A binder approaching the helical face of FliS, the flagellar export chaperone from Liquorilactobacillus, had to cover greasy side chains without stranding the charged ones beside them. The binder here was a nanobody. All structures and outcomes below were computed, so they are plausible predictions that no measurement has confirmed.

Target: MGYREVNNDYLRTQVMSASPIKLIIMLYEGAIKSLRIAERAIEDKDVPRAHRYLRSAKKIVNELKSSVDTTVEGDVPEQLVRLYEYCSNQLMVANLTKDTKPVDIVIHILNELLESWKKIATEK

Starting nanobody: QVQLVESGGGLVQAEGSLRLSCLVSGDPGLIIVMGWYRQAPGKQREFVARIILGVLLDYADSVRGRFTISKDNSKKTLYLQMGSLQPEDTAVYYCRLSSGREYWGQGTQVTVSS

In silico complex, binder last:
Amino acid sequence: MGYREVNNDYLRTQVMSASPIKLIIMLYEGAIKSLRIAERAIEDKDVPRAHRYLRSAKKIVNELKSSVDTTVEGDVPEQLVRLYEYCSNQLMVANLTKDTKPVDIVIHILNELLESWKKIATEK
Amino acid sequence: QVQLVESGGGLVQAEGSLRLSCLVSGDPGLIIVMGWYRQAPGKQREFVARIILGVLLDYADSVRGRFTISKDNSKKTLYLQMGSLQPEDTAVYYCRLSSGREYWGQGTQVTVSS
């Protein structure tokens, strides 16, 4: 009874009180984690494992793309959509070829944006 | 081939001002971040200022309110306007650009005399 309720309250606090930027950060971290696992799987020639984690990361990238508010003024929303589309395409290529180079490119892009979002999240 | 070339460094008195420029040549693709870092002798390179996705500005606490980062897309140039300079701002300043990969300039020396 108490363990399950305490665990749910902890998770609820993390998710329900998270700002939009903190939720985005969690998605980025999940995608990057999946990509690092996929890289190891590619190196180990574990094709089914590589496929699963590349697909998982690609789903997260597509979720991020669909969440962009394209009604916001300026070029930022369009640039962000184009970056996510590029990432999604690179993960498709990585999965077809089992090559880590497209995965490294996506990890670099996501880490760069993640650093930026983390900085914004800590500054008010 | 993408290259970053910094200019505008030099010797300046304390409380003075200086403007650094970073010219981008070649096509870097989709730019995520453009920014400035600096490295003083015997210290690790540290973040100074950056522009994220062309619009979001971020400054190190040590320079906030004194330095202004900006860009001019028509000239392919990133700027750092430095005001109220102090001796501790003395460093080599590096331009950084990140896209699908990372690019660095060779640096420009800024020396602030007391």
């Amino acid at each position: 009874m108490g363990y399950r309720e305490v665990n749910n309250d902890y998770l609820r606090t993390q998710v329900m009180s998270a700002s939009p930027i903190k939720l985005i950060i969690m998605l980025y971290e999940g995608a990057i984690k999946s990509l690092r696992i996929a890289e190891r799987a590619i190196e180990d020639k574990d094709v089914p494992r590589a496929h699963r984690y590349l697909r998982s990361a690609k789903k997260i990238v597509n979720e991020l793309k669909s969440s962009v508010d394209t009604t916001v003024e300026g070029d930022v929303p369009e640039q962000l959509v184009r970056l996510y589309e590029y990432c999604s395409n690179q993960l498709m290529v990585a999965n077809l070829t089992k090559d880590t180079k497209p995965v490294d490119i996506v990890i670099h892009i996501l880490n760069e944006l993640l650093e930026s979002w983390k900085k914004i999240a800590t500054e008010k | 081939q993408v290259q970053l070339v910094e200019s505008g460094g030099g010797l300046v008195q304390a409380e003075g001002s200086l403007r650094l420029s970073c010219l981008v040549s070649g096509d870097p693709g989709l730019i995520i971040v453009m920014g400035w870092y600096r490295q003083a002798p015997g210290k690790q390179r540290e973040f100074v200022a950056r522009i994220i996705l062309g619009v979001l500005l971020d400054y190190a606490d040590s320079v906030r309110g004194r330095f202004t980062i900006s860009k001019d897309n028509s000239k392919k140039t990133l700027y750092l306007q430095m005001g109220s300079l102090q001796p501790e701002d003395t460093a080599v300043y590096y331009c950084r650009l990140s896209s699908g990969r990372e690019y660095w300039g060779q640096g420009t020396q800024v020396t602030v005399s007391s």

Numbering is sequential along each chain, and residues belong to the nanobody unless marked as FliS or target. Initially, I32 in CDR1 sat against target L83, I109, E112 and L113, while L53 in CDR2 covered target V76, L80 and L113. Each candidate was built on the best sequence so far, the working design.

Versus the starting design, the R50I variant was probably a much weaker binder. R50 in CDR2 had only grazed target E115, S116 and K119, yet the variant could not be placed reliably. Such light contacts did not explain the loss.

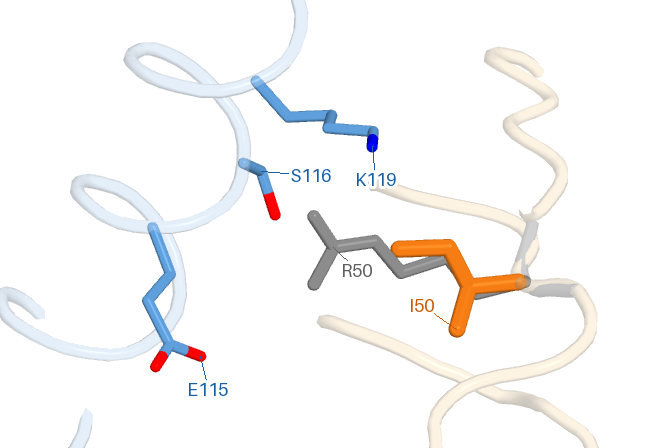
R50I laid onto the earlier pose, with the old side chain gray, the new one orange and target E115, S116 and K119 blue. Dashes in these pictures mark polar contacts in a single prediction; the text counts only contacts that most of the models share.

Against the working design, V55R+L56P likely lost heavily on binding. In CDR2, V55 had brushed target V76 and L56 had no steady partner; afterwards no credible complex formed. The loop may have been distorted, but neither mutation was isolated.

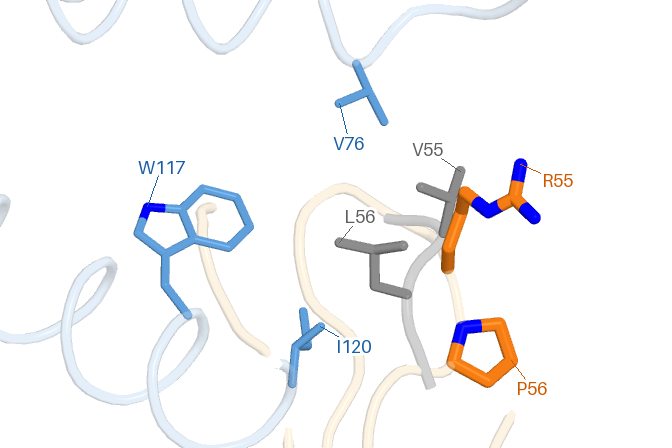
V55R+L56P laid onto the earlier pose, with target V76, W117 and I120.

The I52L+S98L candidate was predicted to bind far worse, and its position became uncertain. I52 had only skimmed target S116, but S98 in CDR3 had hydrogen-bonded to target H108 and E112. A leucine side chain cannot make those bonds, which plausibly contributed.

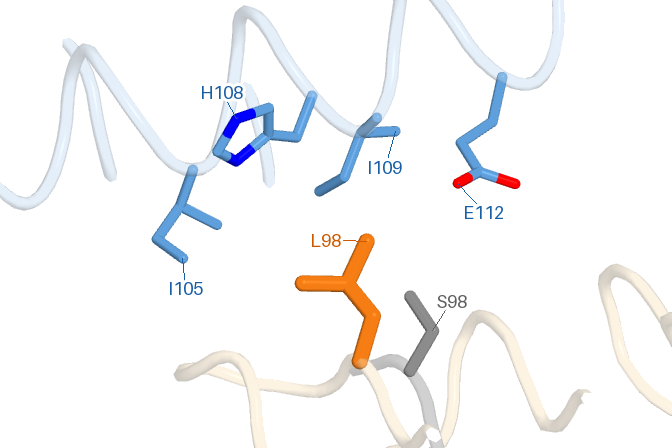
S98L with target I105, H108, I109 and E112.

With L53T+D58Y, the modelled nanobody appeared to bind much less tightly and found no settled orientation. Threonine offered less hydrocarbon to target V76, L80 and L113, while tyrosine removed a negative charge beside target K119. Either could have mattered.

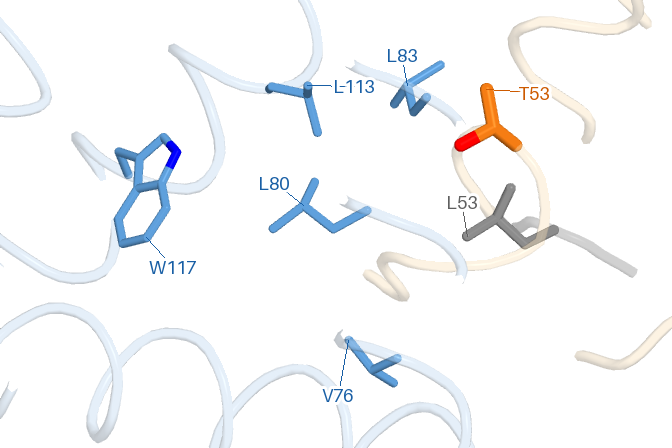
L53T with target V76, L80, L83, L113 and W117.

When V55R+L57P was introduced, the predicted complex was far weaker and poorly defined. V55 had made only its glancing contact with target V76, and L57 nothing lasting, so the contacts offered no explanation.

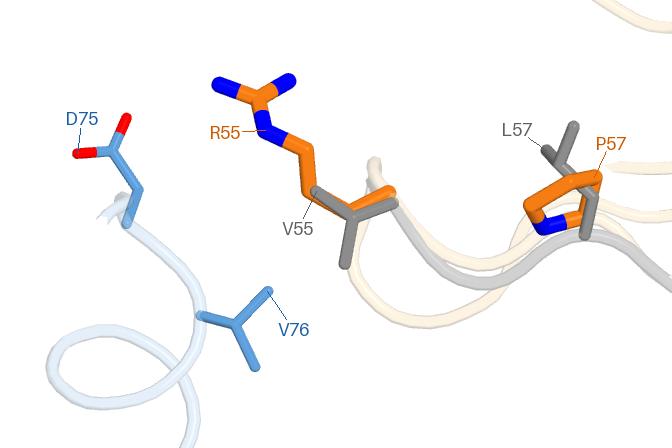
V55R+L57P laid onto the earlier pose, with target D75 and V76.

The V33Y variant's predicted affinity fell sharply. V33 in CDR1 had rested against target E112, and with tyrosine no dependable arrangement emerged. The ring was perhaps too large for that space.

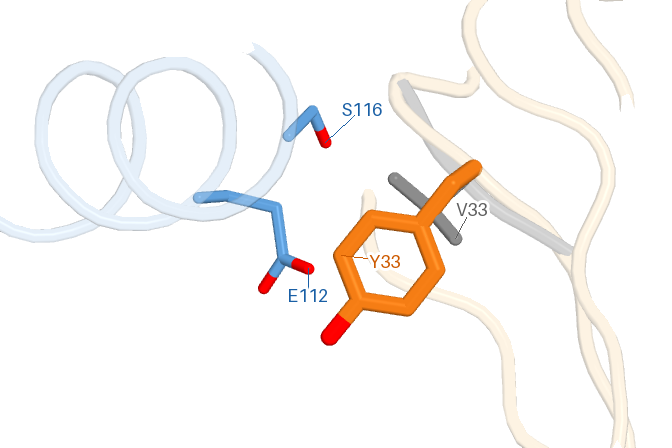
V33Y laid onto the earlier pose, with target E112 and S116.

Versus the working design, R96H was probably much the weaker binder. R96 in CDR3 had formed a salt bridge with target E112, and the variant had no convincing fit. Histidine, shorter and mostly neutral, presumably could not sustain that pairing.

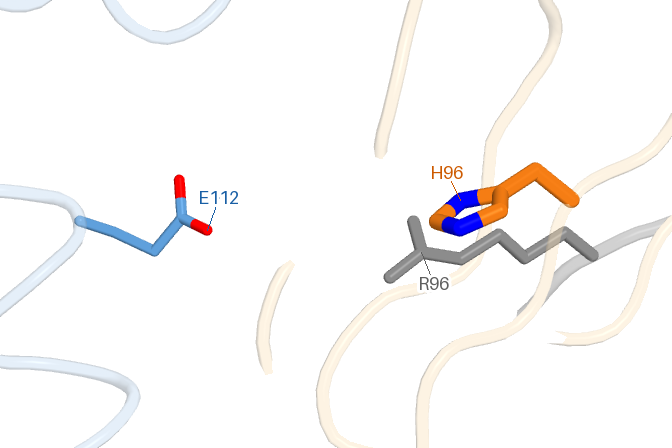
R96H with target E112.

L57P+G100N likely won on binding, and became the working design. Position 57 had no steady contact before or after. In CDR3, G100 had grazed target I105, H108 and I109, whereas N100 lay against target Y86. S99 gained a backbone hydrogen bond to target H108, and V33 lost its packing against target E112. The contacts pointed toward asparagine, although proline may have helped by stiffening CDR2.

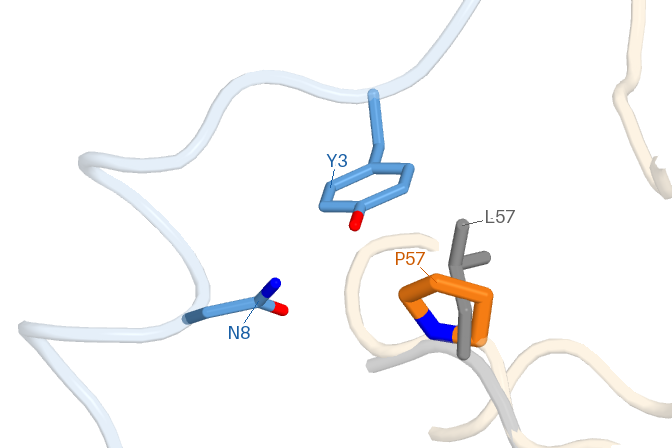
L57P, with the old binder laid onto the new pose, and target Y3 and N8.

Next to this new working design, R96G was predicted to bind far worse. Glycine removed the salt bridge to target E112, and the docking became unreliable. Together with the histidine result, this suggested that arginine's reach and charge were needed.

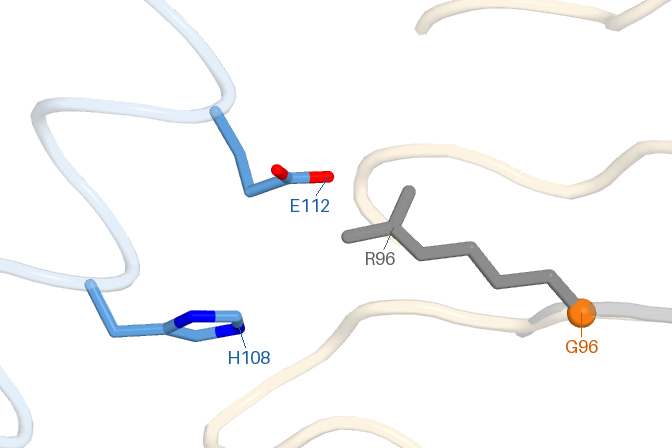
R96G laid onto the earlier pose, with target H108 and E112.

With D58S, modelled binding appeared less tight. D58 had by now formed a salt bridge with target K119, which serine scarcely reached. Removing the like-charge encounter with target E123, and gaining a bridge from R64 to that glutamate, apparently did not compensate.

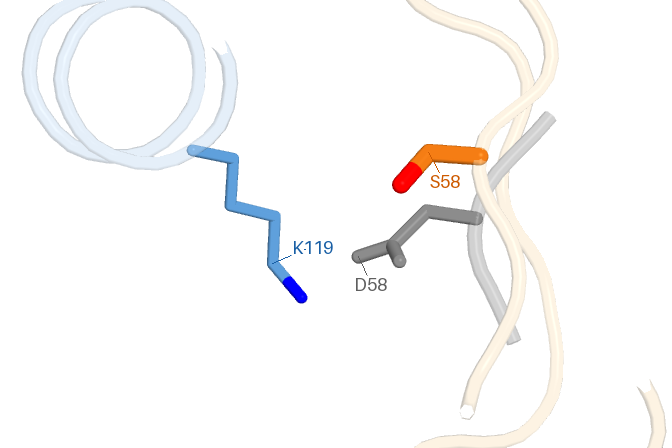
D58S with target K119.

When R50K+E102P was introduced, the computed complex was weaker. R50 had been bridging to target E115 in this background, but lysine only brushed target E115 and S116. In CDR3, P102 met target H108 more fully than E102 had. The lost bridge was a plausible cause, though not an isolated one.

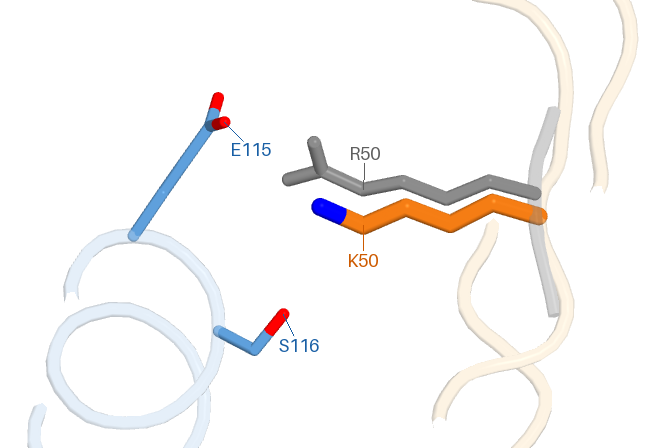
R50K with target E115 and S116.

The I32L+I52V candidate's expected affinity dropped steeply, leaving no trustworthy structure. I32 had fitted among target L83, I109, E112 and L113, and I52 against target S116. Both mutations preserved hydrophobicity, so shape probably mattered at one or both positions.

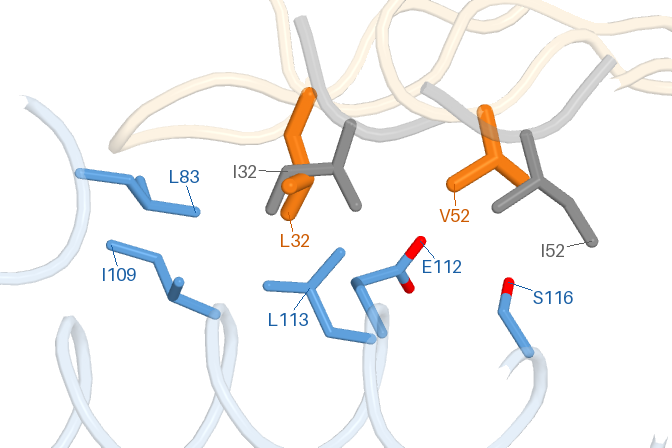
I32L+I52V with target L83, I109, E112, L113 and S116.

Versus the working design, L30P+I52P was probably a far stronger binder, and both mutations were carried forward. P30 in CDR1 kept leucine's contacts with target R82 and L83, while P52 largely withdrew from target S116. The nanobody shifted: L53 reached target Q79, D58 escaped the like charge of target E123, and V55 and L56 released target V76 and L11, respectively. The prolines may have favored better-fitting loop shapes, but their contributions could not be separated.

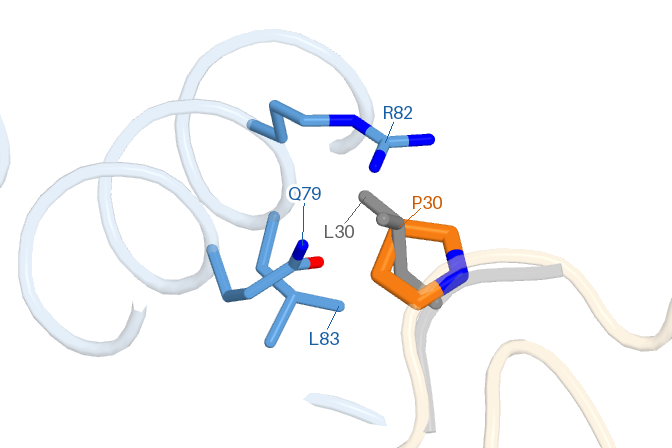
L30P with target Q79, R82 and L83.

Against that design, D58F+N100F likely lost by a wide margin on binding. The phenylalanines still lay against target K119 and Y86, respectively, but one lacked the charge to complement the lysine and the other lost the hydrogen bond N100 now made to the tyrosine. Packing alone seemed a poor substitute.

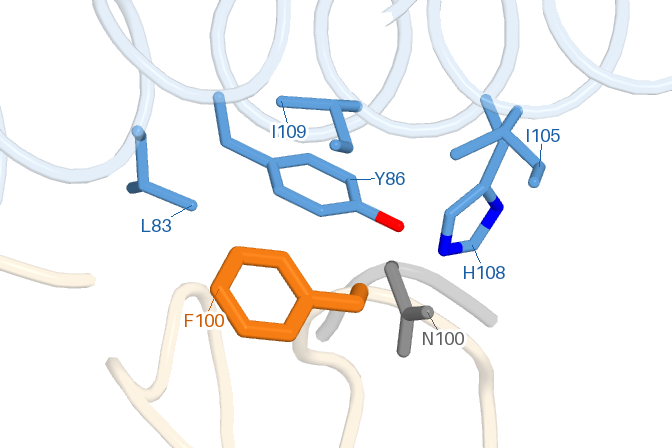
N100F with target L83, Y86, I105, H108 and I109.

The P30Y variant was predicted to bind about as well as the working design, and proline stayed. Tyrosine covered the same target R82 and L83, while N100 lost its hydrogen bond to target Y86. Position 30 thus looked tolerant, and that bond not indispensable.

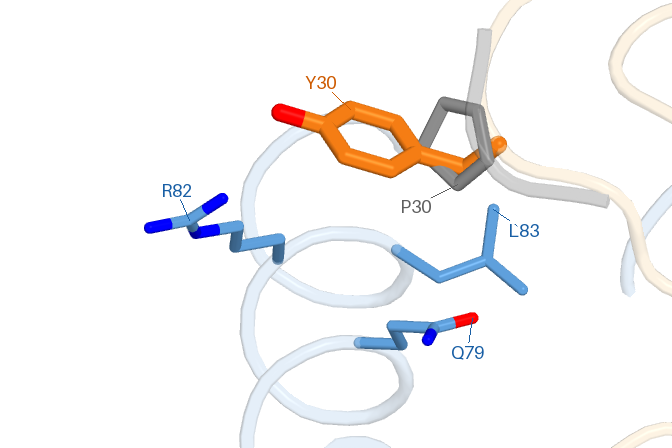
P30Y with target Q79, R82 and L83.

With S99R, the modelled nanobody appeared to bind far less tightly and had no clear placement. S99 had bonded to target H108 through its backbone, which arginine also has, so the contacts alone did not explain this. The bulkier side chain may have disturbed CDR3.

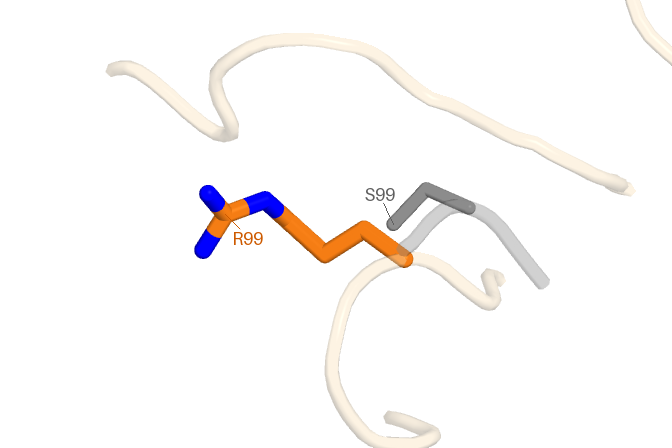
S99R, with no target residue near enough to be drawn.

When V55R was introduced alone, the predicted complex was tighter, and the mutation was kept. V55 had touched target L11 and shared a backbone hydrogen bond with target N8. Arginine gave up that bond but lay along target D9, L11, S116 and I120, forming salt bridges with target D9 and E123. Its long stem and charged tip seemed to suit this mixed patch. Since V55R+L57P had fared badly earlier and P57 was present here too, the benefit presumably depended on the other accumulated mutations.

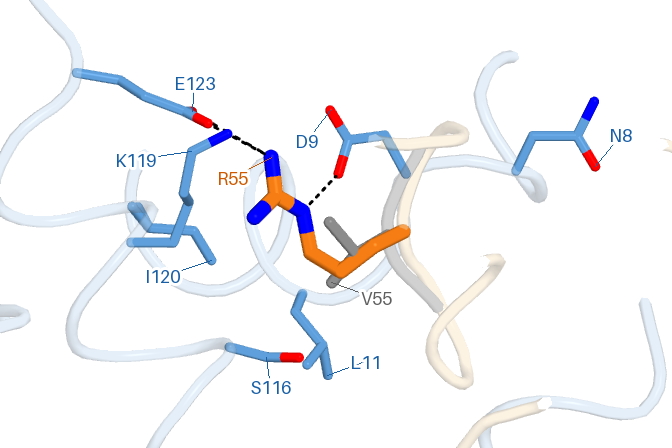
V55R with target N8, D9, L11, S116, K119, I120 and E123.

The I32S+L56N candidate's predicted affinity decreased greatly, and its binding geometry was unresolved. Serine removed most of the hydrocarbon facing target L83, I109 and L113, a likely cost. However, L56 had been leaning on target N8 and D9, with a backbone hydrogen bond to the former, so its replacement could also have contributed.

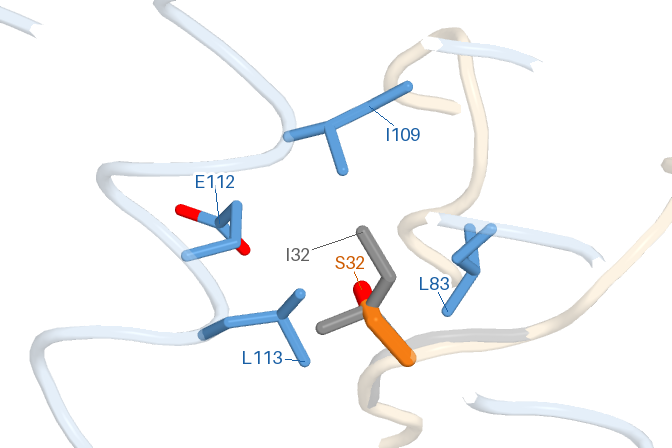
I32S laid onto the earlier pose, with target L83, I109, E112 and L113.

The best design overall carried L30P+I52P+V55R+L57P+G100N. It was predicted to bind far better than the start, through a confidently modelled interface.

Final nanobody: QVQLVESGGGLVQAEGSLRLSCLVSGDPGPIIVMGWYRQAPGKQREFVARIPLGRLPDYADSVRGRFTISKDNSKKTLYLQMGSLQPEDTAVYYCRLSSNREYWGQGTQVTVSS

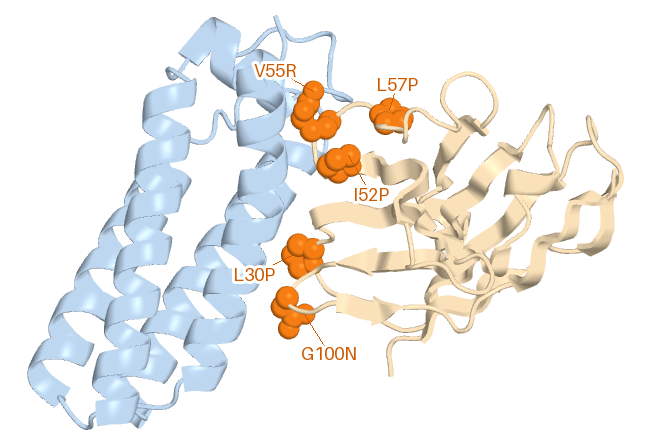
The final complex, with FliS pale blue, the nanobody pale orange and side chains that differ from the start as orange spheres.

The predictions favored a hydrophobic center ringed by matched polar groups. At the center were isoleucine at 32, against target L83, I109 and L113, and leucine at 53, against target V76, Q79 and L80. Around them, R96 paired with target E112, D58 with target K119 and, in the final background, R55 with target D9 and E123. Small polar residues suited CDR3, where S98 bonded to target H108 and E112, the S99 backbone to target H108, and N100 to target Y86. The G54 and L56 backbones held target N8, Y10 and L11.

Position 30 accepted proline or tyrosine, and prolines at 52 and 57 were accommodated, though never tested singly. The predictions argued against giving up the charges at 50, 58 or 96, against bulky residues at 33 or 99 and, less certainly because those mutations came in pairs, against reshaping the hydrophobic center or making 98 and 100 greasy.